Mutational analysis of a nanobody designed against YunG

The target was YunG, with the sequence: MTADFATPYVLYESLKSAWSSESSASWSTENPAKGQCSVTSLIVQDIFGGSILKTKTYGGTHFYNLIDGVRWDMTVSQFDRPIPFEDKPTTRDEAMADTSEPQYQALRYRLGI

The starting nanobody, numbered sequentially rather than by an antibody scheme, was: EVQLVESGGGLVKPGGSLRLSCAASGFDGPFNIMAWFRQAPGKEREFVSAISINGYTNYADSVKGRFTISRDNAKNSLYLQMNSLRAEDTAVYYCAALRFSTGSRAKSYWGQGTLVTVSS

All structures and binding changes described here were computational predictions, not measurements.

The first mutant combined N54Y in CDR2 with R105N in CDR3, and its recognition of the target was predicted to deteriorate. In the parent sequence, binder Asn54 lay against target Tyr109 and hydrogen-bonded to its backbone, while binder Arg105 only grazed target Ile47 and Phe48. The mutant could not be placed reliably, leaving the loss unexplained, and both mutations were dropped.

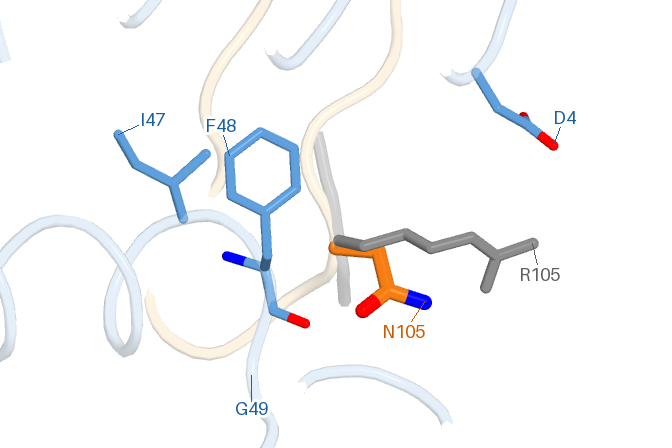
R105N near target Asp4, Ile47, Phe48 and Gly49, with the old side chain gray, the new one orange and target residues blue. Only one of the repeated predictions is pictured each time, with dashes for its possible hydrogen bonds; some don't hold up in repeat predictions, and the text doesn't count them.

For I33Y in CDR1 with S104Y in CDR3, the result was much poorer predicted binding. Binder Ile33 had rested on target Val10 and Ser14, and binder Ser104 had brushed target Ile47. No dependable binding geometry emerged. A tyrosine may have been too bulky against the helix facing position 33, although that mutation was not tested alone. The parent sequence was retained.

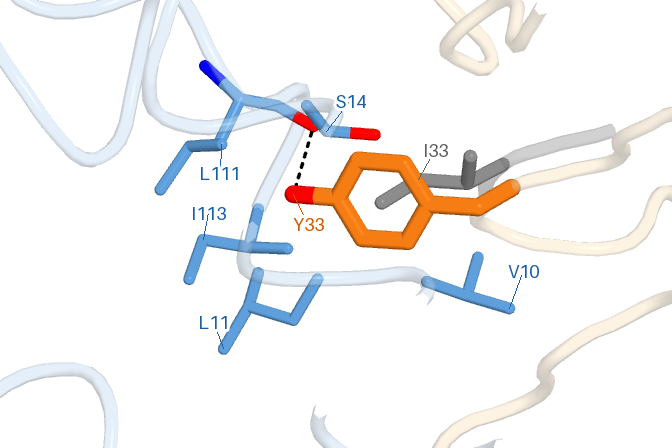
I33Y beside target Val10, Leu11 and Ser14.

Against the target, the mutant carrying Y56A and L98I was predicted to perform worse than the parent sequence. Tyr56 in CDR2 had lain against target Arg110, and Leu98 in CDR3 against target Thr7 and Val10. The mutant's placement was uncertain, but removing a ring or moving a side-chain branch toward the backbone could each have loosened the fit. Neither mutation was kept.

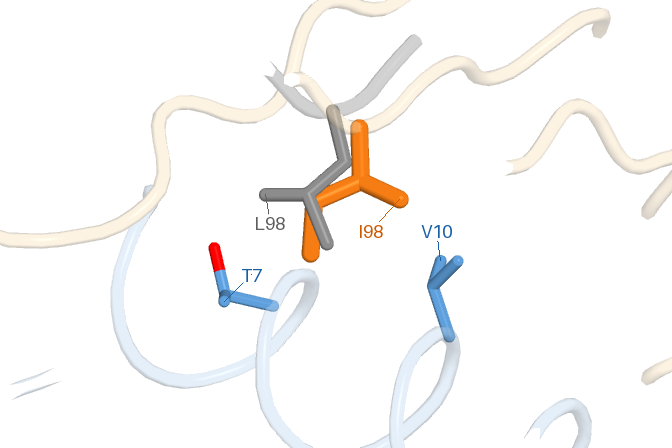
L98I beside target Thr7 and Val10.

Computed for I53L with Y56F, both in CDR2, was tighter binding to the target. Binder Phe56 preserved the tyrosine's contact with target Arg110, suggesting that the ring sufficed there without a hydroxyl. Binder Leu53 touched target Gly112 more lightly than isoleucine had. These contacts did not explain the gain, but the mutant became the parent sequence.

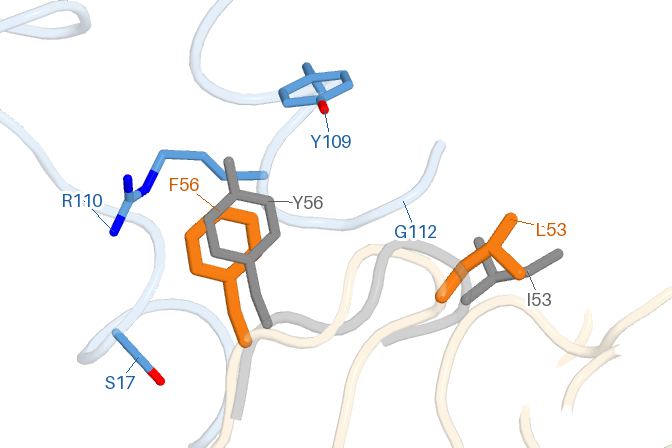
Y56F and I53L with target Ser17, Tyr109, Arg110 and Gly112.

The mutant bearing S52K and L98E lost a great deal of predicted affinity and was discarded. Ser52 in CDR2 had hydrogen-bonded to the backbone of target Arg110 and contacted Leu111, while binder Leu98 had met target Thr7. No reliable complex was obtained. Both mutations introduced charge at the interface, where shedding water without a compensating partner would probably be costly.

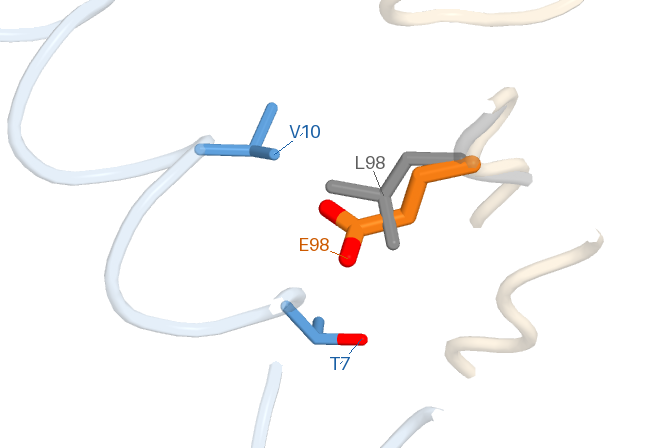
L98E, overlaid on the parent's pose, beside target Thr7 and Val10.

With S52T and N54P made together, recognition of the target was predicted to improve. Binder Thr52 kept the hydrogen bond to the target Arg110 backbone and the contact with Leu111. Binder Pro54 gave up the asparagine's bond to target Tyr109 but nestled against Tyr109 and Gly112, and the backbone of binder Thr57 lost its bond to target Ser17. Proline and threonine may have stiffened CDR2 in a suitable shape, though their contributions were not separated. Both were carried forward.

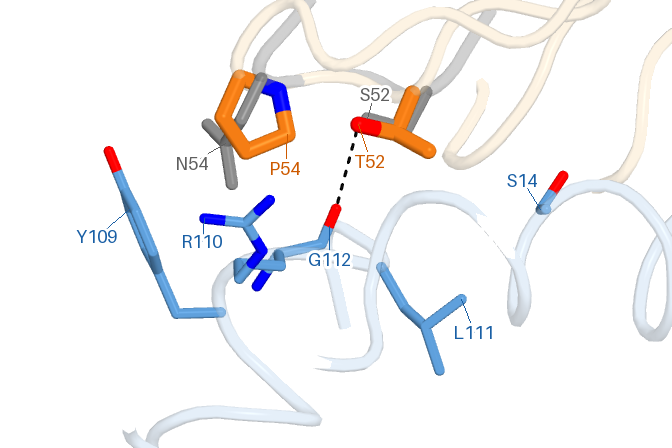
N54P and S52T with target Tyr109, Arg110, Leu111 and Gly112.

The net effect of A50L in CDR2 with F100Y in CDR3 was poorer predicted binding. Binder Leu50 pressed against target Glu13 and Ser14, where alanine had scarcely reached Ser14. Binder Tyr100 added target Asp46 to the existing contacts with Ile47 and Ile113, but binder Leu98 lost target Val10. The extra bulk may have disturbed neighboring packing, and the pair was rejected.

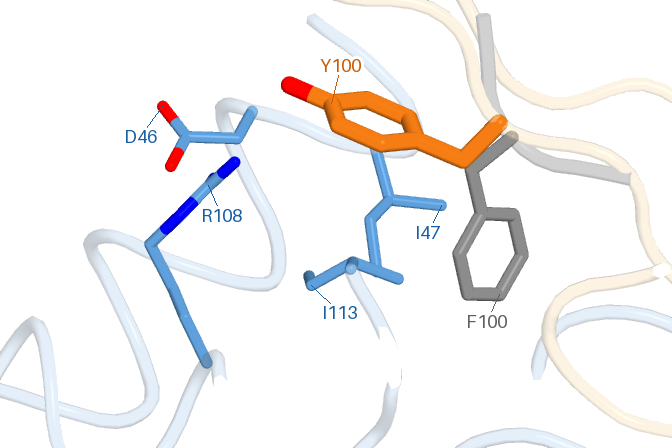
F100Y among target Asp46, Ile47, Arg108 and Ile113.

Against the target, the F56W mutant performed worse in the predictions than the parent sequence. Binder Phe56 had contacted both target Tyr109 and Arg110, whereas tryptophan retained only Arg110. The larger ring apparently fitted this end of the target helix less well, so phenylalanine stayed.

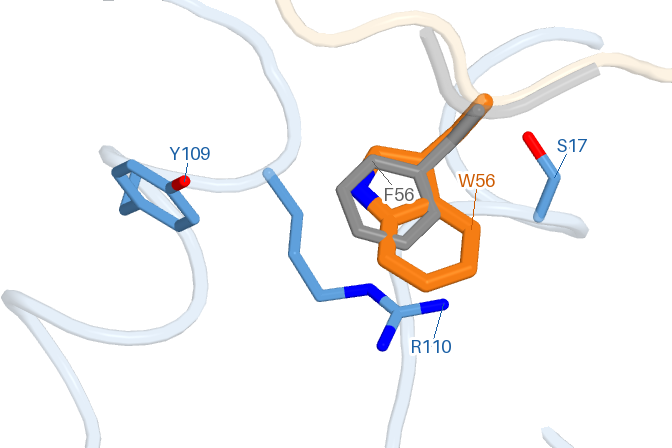
F56W with target Ser17, Tyr109 and Arg110.

For T57A in CDR2, computed binding was essentially unaltered. Threonine and alanine each made only glancing contact with target Ser17, suggesting that the threonine's hydroxyl and methyl groups contributed little. The parent sequence was left unchanged.

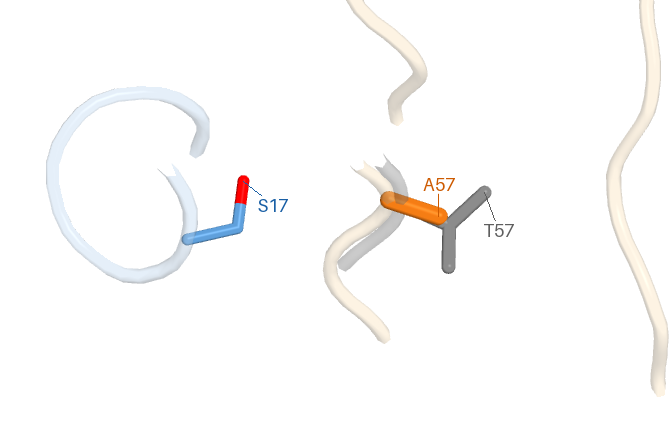
T57A beside target Ser17.

The mutant carrying T52N and L53F lost much of its predicted affinity and was set aside. Binder Thr52 had bonded to the backbone of target Arg110 and rested on Leu111, while binder Leu53 had only skimmed target Gly112. The mutant's position could not be established, but the larger side chains may have prevented CDR2 from approaching the target backbone closely.

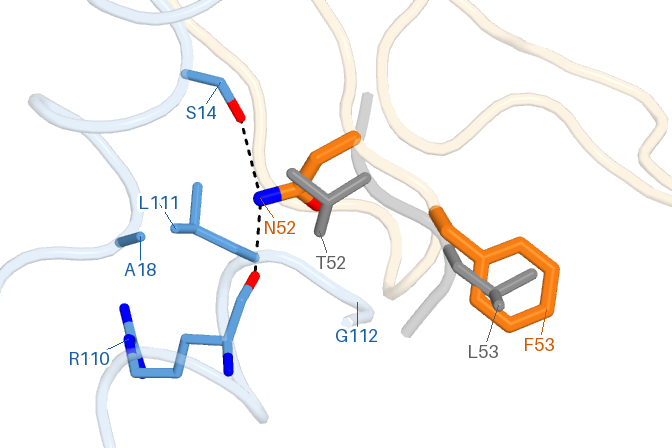
T52N and L53F with target Arg110, Leu111 and Gly112.

When F56L and L98Y were introduced, recognition was predicted to deteriorate sharply. Binder residue 56 left target Tyr109 and Arg110 for Ser17 and Ala18. Binder Tyr98 still met target Thr7 and Val10, but framework Phe37 lost target Tyr9, and binder Ser108 lost its hydrogen bond to target Thr7. Removing one ring and accommodating another could both have contributed. Neither mutation was adopted.

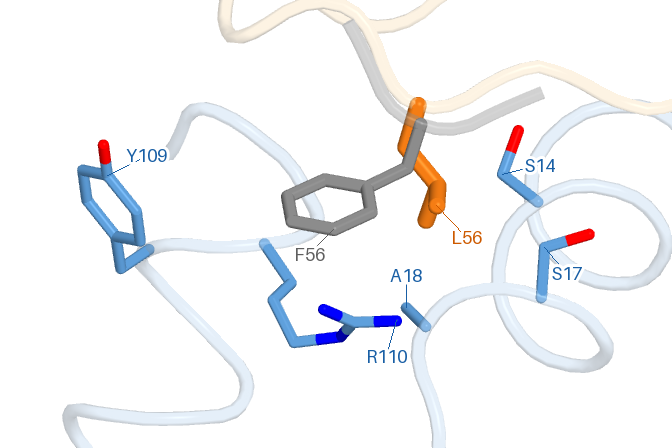
F56L with target Ser17, Ala18, Tyr109 and Arg110.

The outcome for N32M in CDR1 with N58E in CDR2 was far poorer predicted binding. Binder Met32 kept target Ile113 and reached Ile47, but lacked the asparagine's hydrogen bond to the target Gly112 backbone. Binder Asn58 had bonded to both the backbone and side chain of target Glu13, whereas Glu58 merely lay against target Lys16, and the nanobody shifted. Lost hydrogen bonds and repulsion between the glutamates were plausible causes. Both asparagines were retained.

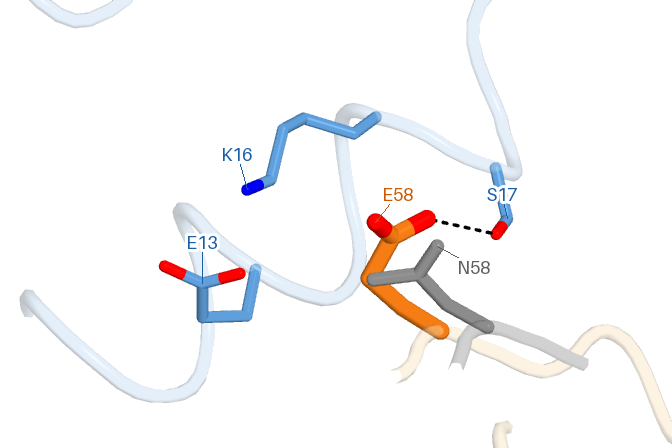
N58E with target Glu13, Lys16 and Ser17.

The mutant with A106P and S108L, both in CDR3, was predicted to perform far better than the parent sequence. Binder Ala106 had shared a backbone hydrogen bond with target Ile47, and binder Ser108 had bonded to target Thr7. Both bonds disappeared. Instead, the proline settled against target Thr7, Ile47 and Phe48, and the leucine covered target Ala6, Thr7 and Val10, while framework Trp110 lost target Ala6. Burying this largely nonpolar surface probably outweighed the lost bonds, although neither mutation was tested alone. Both entered the parent sequence.

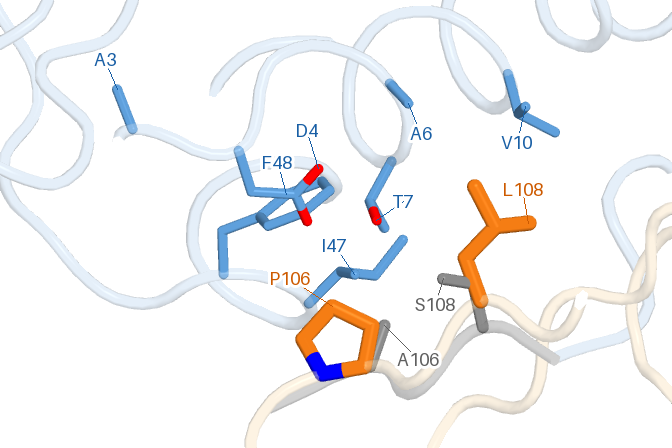
S108L and A106P with target Ala6, Thr7, Val10, Ile47 and Phe48.

For F56W, repeated in this new background, weaker binding was again computed. Binder Phe56 had touched target Ser17, Tyr109 and Arg110, and tryptophan kept only Arg110. Binder Ile33 gained contact with target Val10, and the backbone of binder Thr57 bonded to target Ser17, but these apparently did not compensate. Phenylalanine was kept.

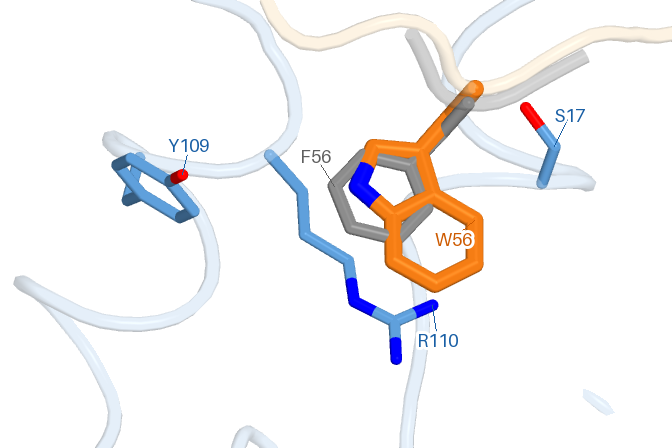
F56W beside target Ser17, Tyr109 and Arg110.

The T57S mutant kept about the same predicted affinity and was not adopted. Serine, like threonine and alanine before it, only brushed target Ser17, again suggesting that the choice among small side chains mattered little here.

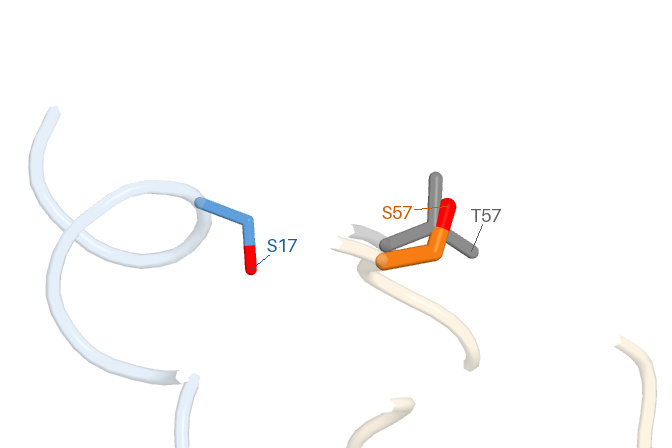
T57S beside target Ser17.

With F100I, recognition of the target was predicted to improve. Isoleucine met target Ile47 and Ile113 as phenylalanine had, while binder Asn58 and Leu98 lost their packing against target Glu13 and Thr7, respectively. The contacts alone did not explain the gain, though a smaller, branched side chain may have fitted the two target isoleucines better. This mutant became the parent sequence.

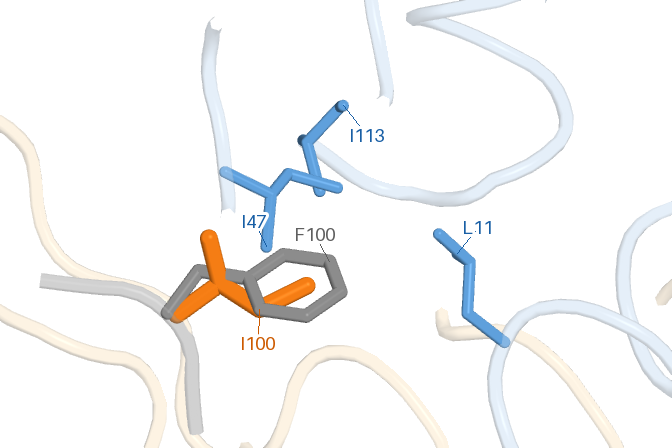
F100I with target Leu11, Ile47 and Ile113.

The net result of N32L with L53I was much poorer predicted binding. Binder Leu32 made no lasting target contact, forfeiting the asparagine's bond to target Gly112 and its packing against Ile113. Binder Ile53 sat more firmly on target Gly112 and formed a backbone hydrogen bond with Leu111, and the backbone of binder Phe56 bonded to target Ser17. However, binder Pro54 exchanged target Tyr109 for Leu111, and binder Pro106 and Leu108 both lost target Thr7. Losing the asparagine may have unsettled the other loops. Neither mutation was kept.

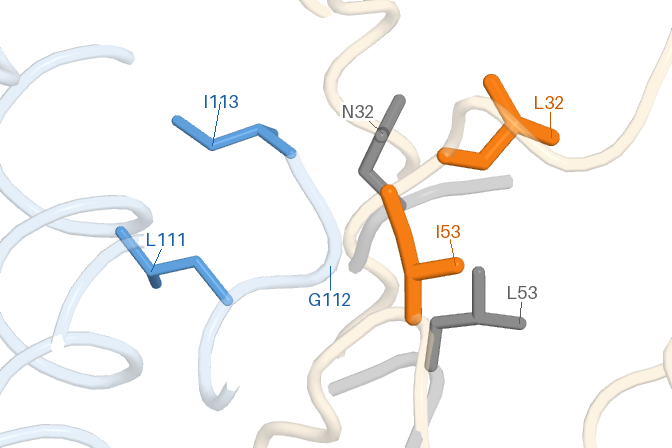
L53I and N32L with target Leu111, Gly112 and Ile113.

The mutant combining N32W and I100F was predicted to perform worse than the parent sequence and was rejected. Binder Trp32 spread over target Leu11, Ile47, Leu111 and Ile113, bonding to the backbone of Leu111 instead of Gly112. Binder Phe100 kept target Ile47 and Ile113. Gains elsewhere included a bond from binder Arg105 to the target Phe48 backbone, but binder Thr52 and Pro54 lost packing against target Arg110. Because I100F reversed a favorable mutation, the loss could not be assigned to tryptophan.

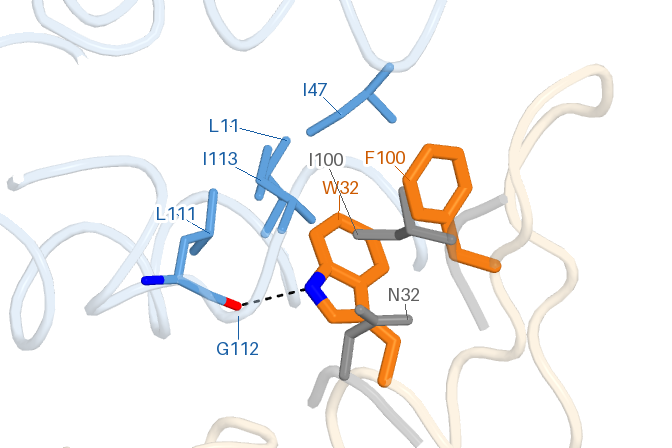
N32W and I100F with target Leu11, Ile47, Leu111, Gly112 and Ile113.

The best design carried S52T, I53L, N54P, Y56F, F100I, A106P and S108L. It had a confidently modeled interface and was predicted to bind far better than the starting nanobody. Its sequence was: EVQLVESGGGLVKPGGSLRLSCAASGFDGPFNIMAWFRQAPGKEREFVSAITLPGFTNYADSVKGRFTISRDNAKNSLYLQMNSLRAEDTAVYYCAALRISTGSRPKLYWGQGTLVTVSS

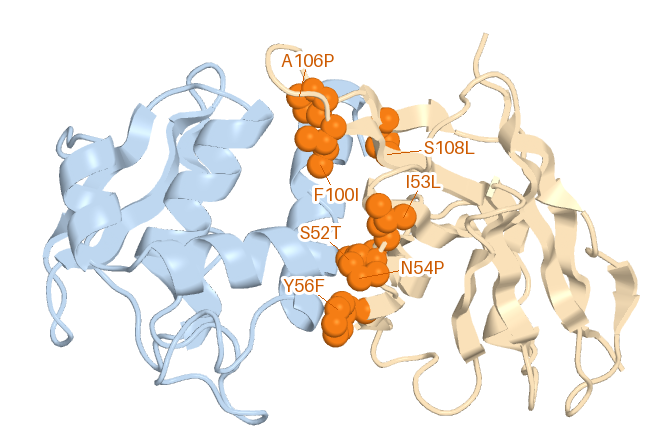
The final complex, with the target pale blue, the binder pale orange and the mutated side chains as orange spheres.

Overall, the predictions favored nonpolar, nonaromatic CDR3 side chains: Ile100 against target Ile47 and Ile113, and Pro106 with Leu108 over target Ala6, Thr7, Val10, Ile47 and Phe48. In CDR2, they favored a small hydroxyl-bearing residue at 52, proline at 54 and phenylalanine at 56 along target Tyr109 to Gly112, while position 57 accepted each small residue tried. Binder Asn32 and Asn58 supplied hydrogen bonds to target Gly112 and Glu13, respectively. Binder Ile33, Phe37 and Phe47 lined the target's first helix, and binder Arg105 formed a salt bridge with target Asp68, though none was tested alone. The predictions disfavored tryptophan at 56 and preferred isoleucine to phenylalanine at 100. Less certainly, because the mutations came in pairs, they argued against charge at 52, 58 or 98, added bulk at 33, 50, 53 or 98, removing the ring at 56, and replacing Asn32 or Asn58.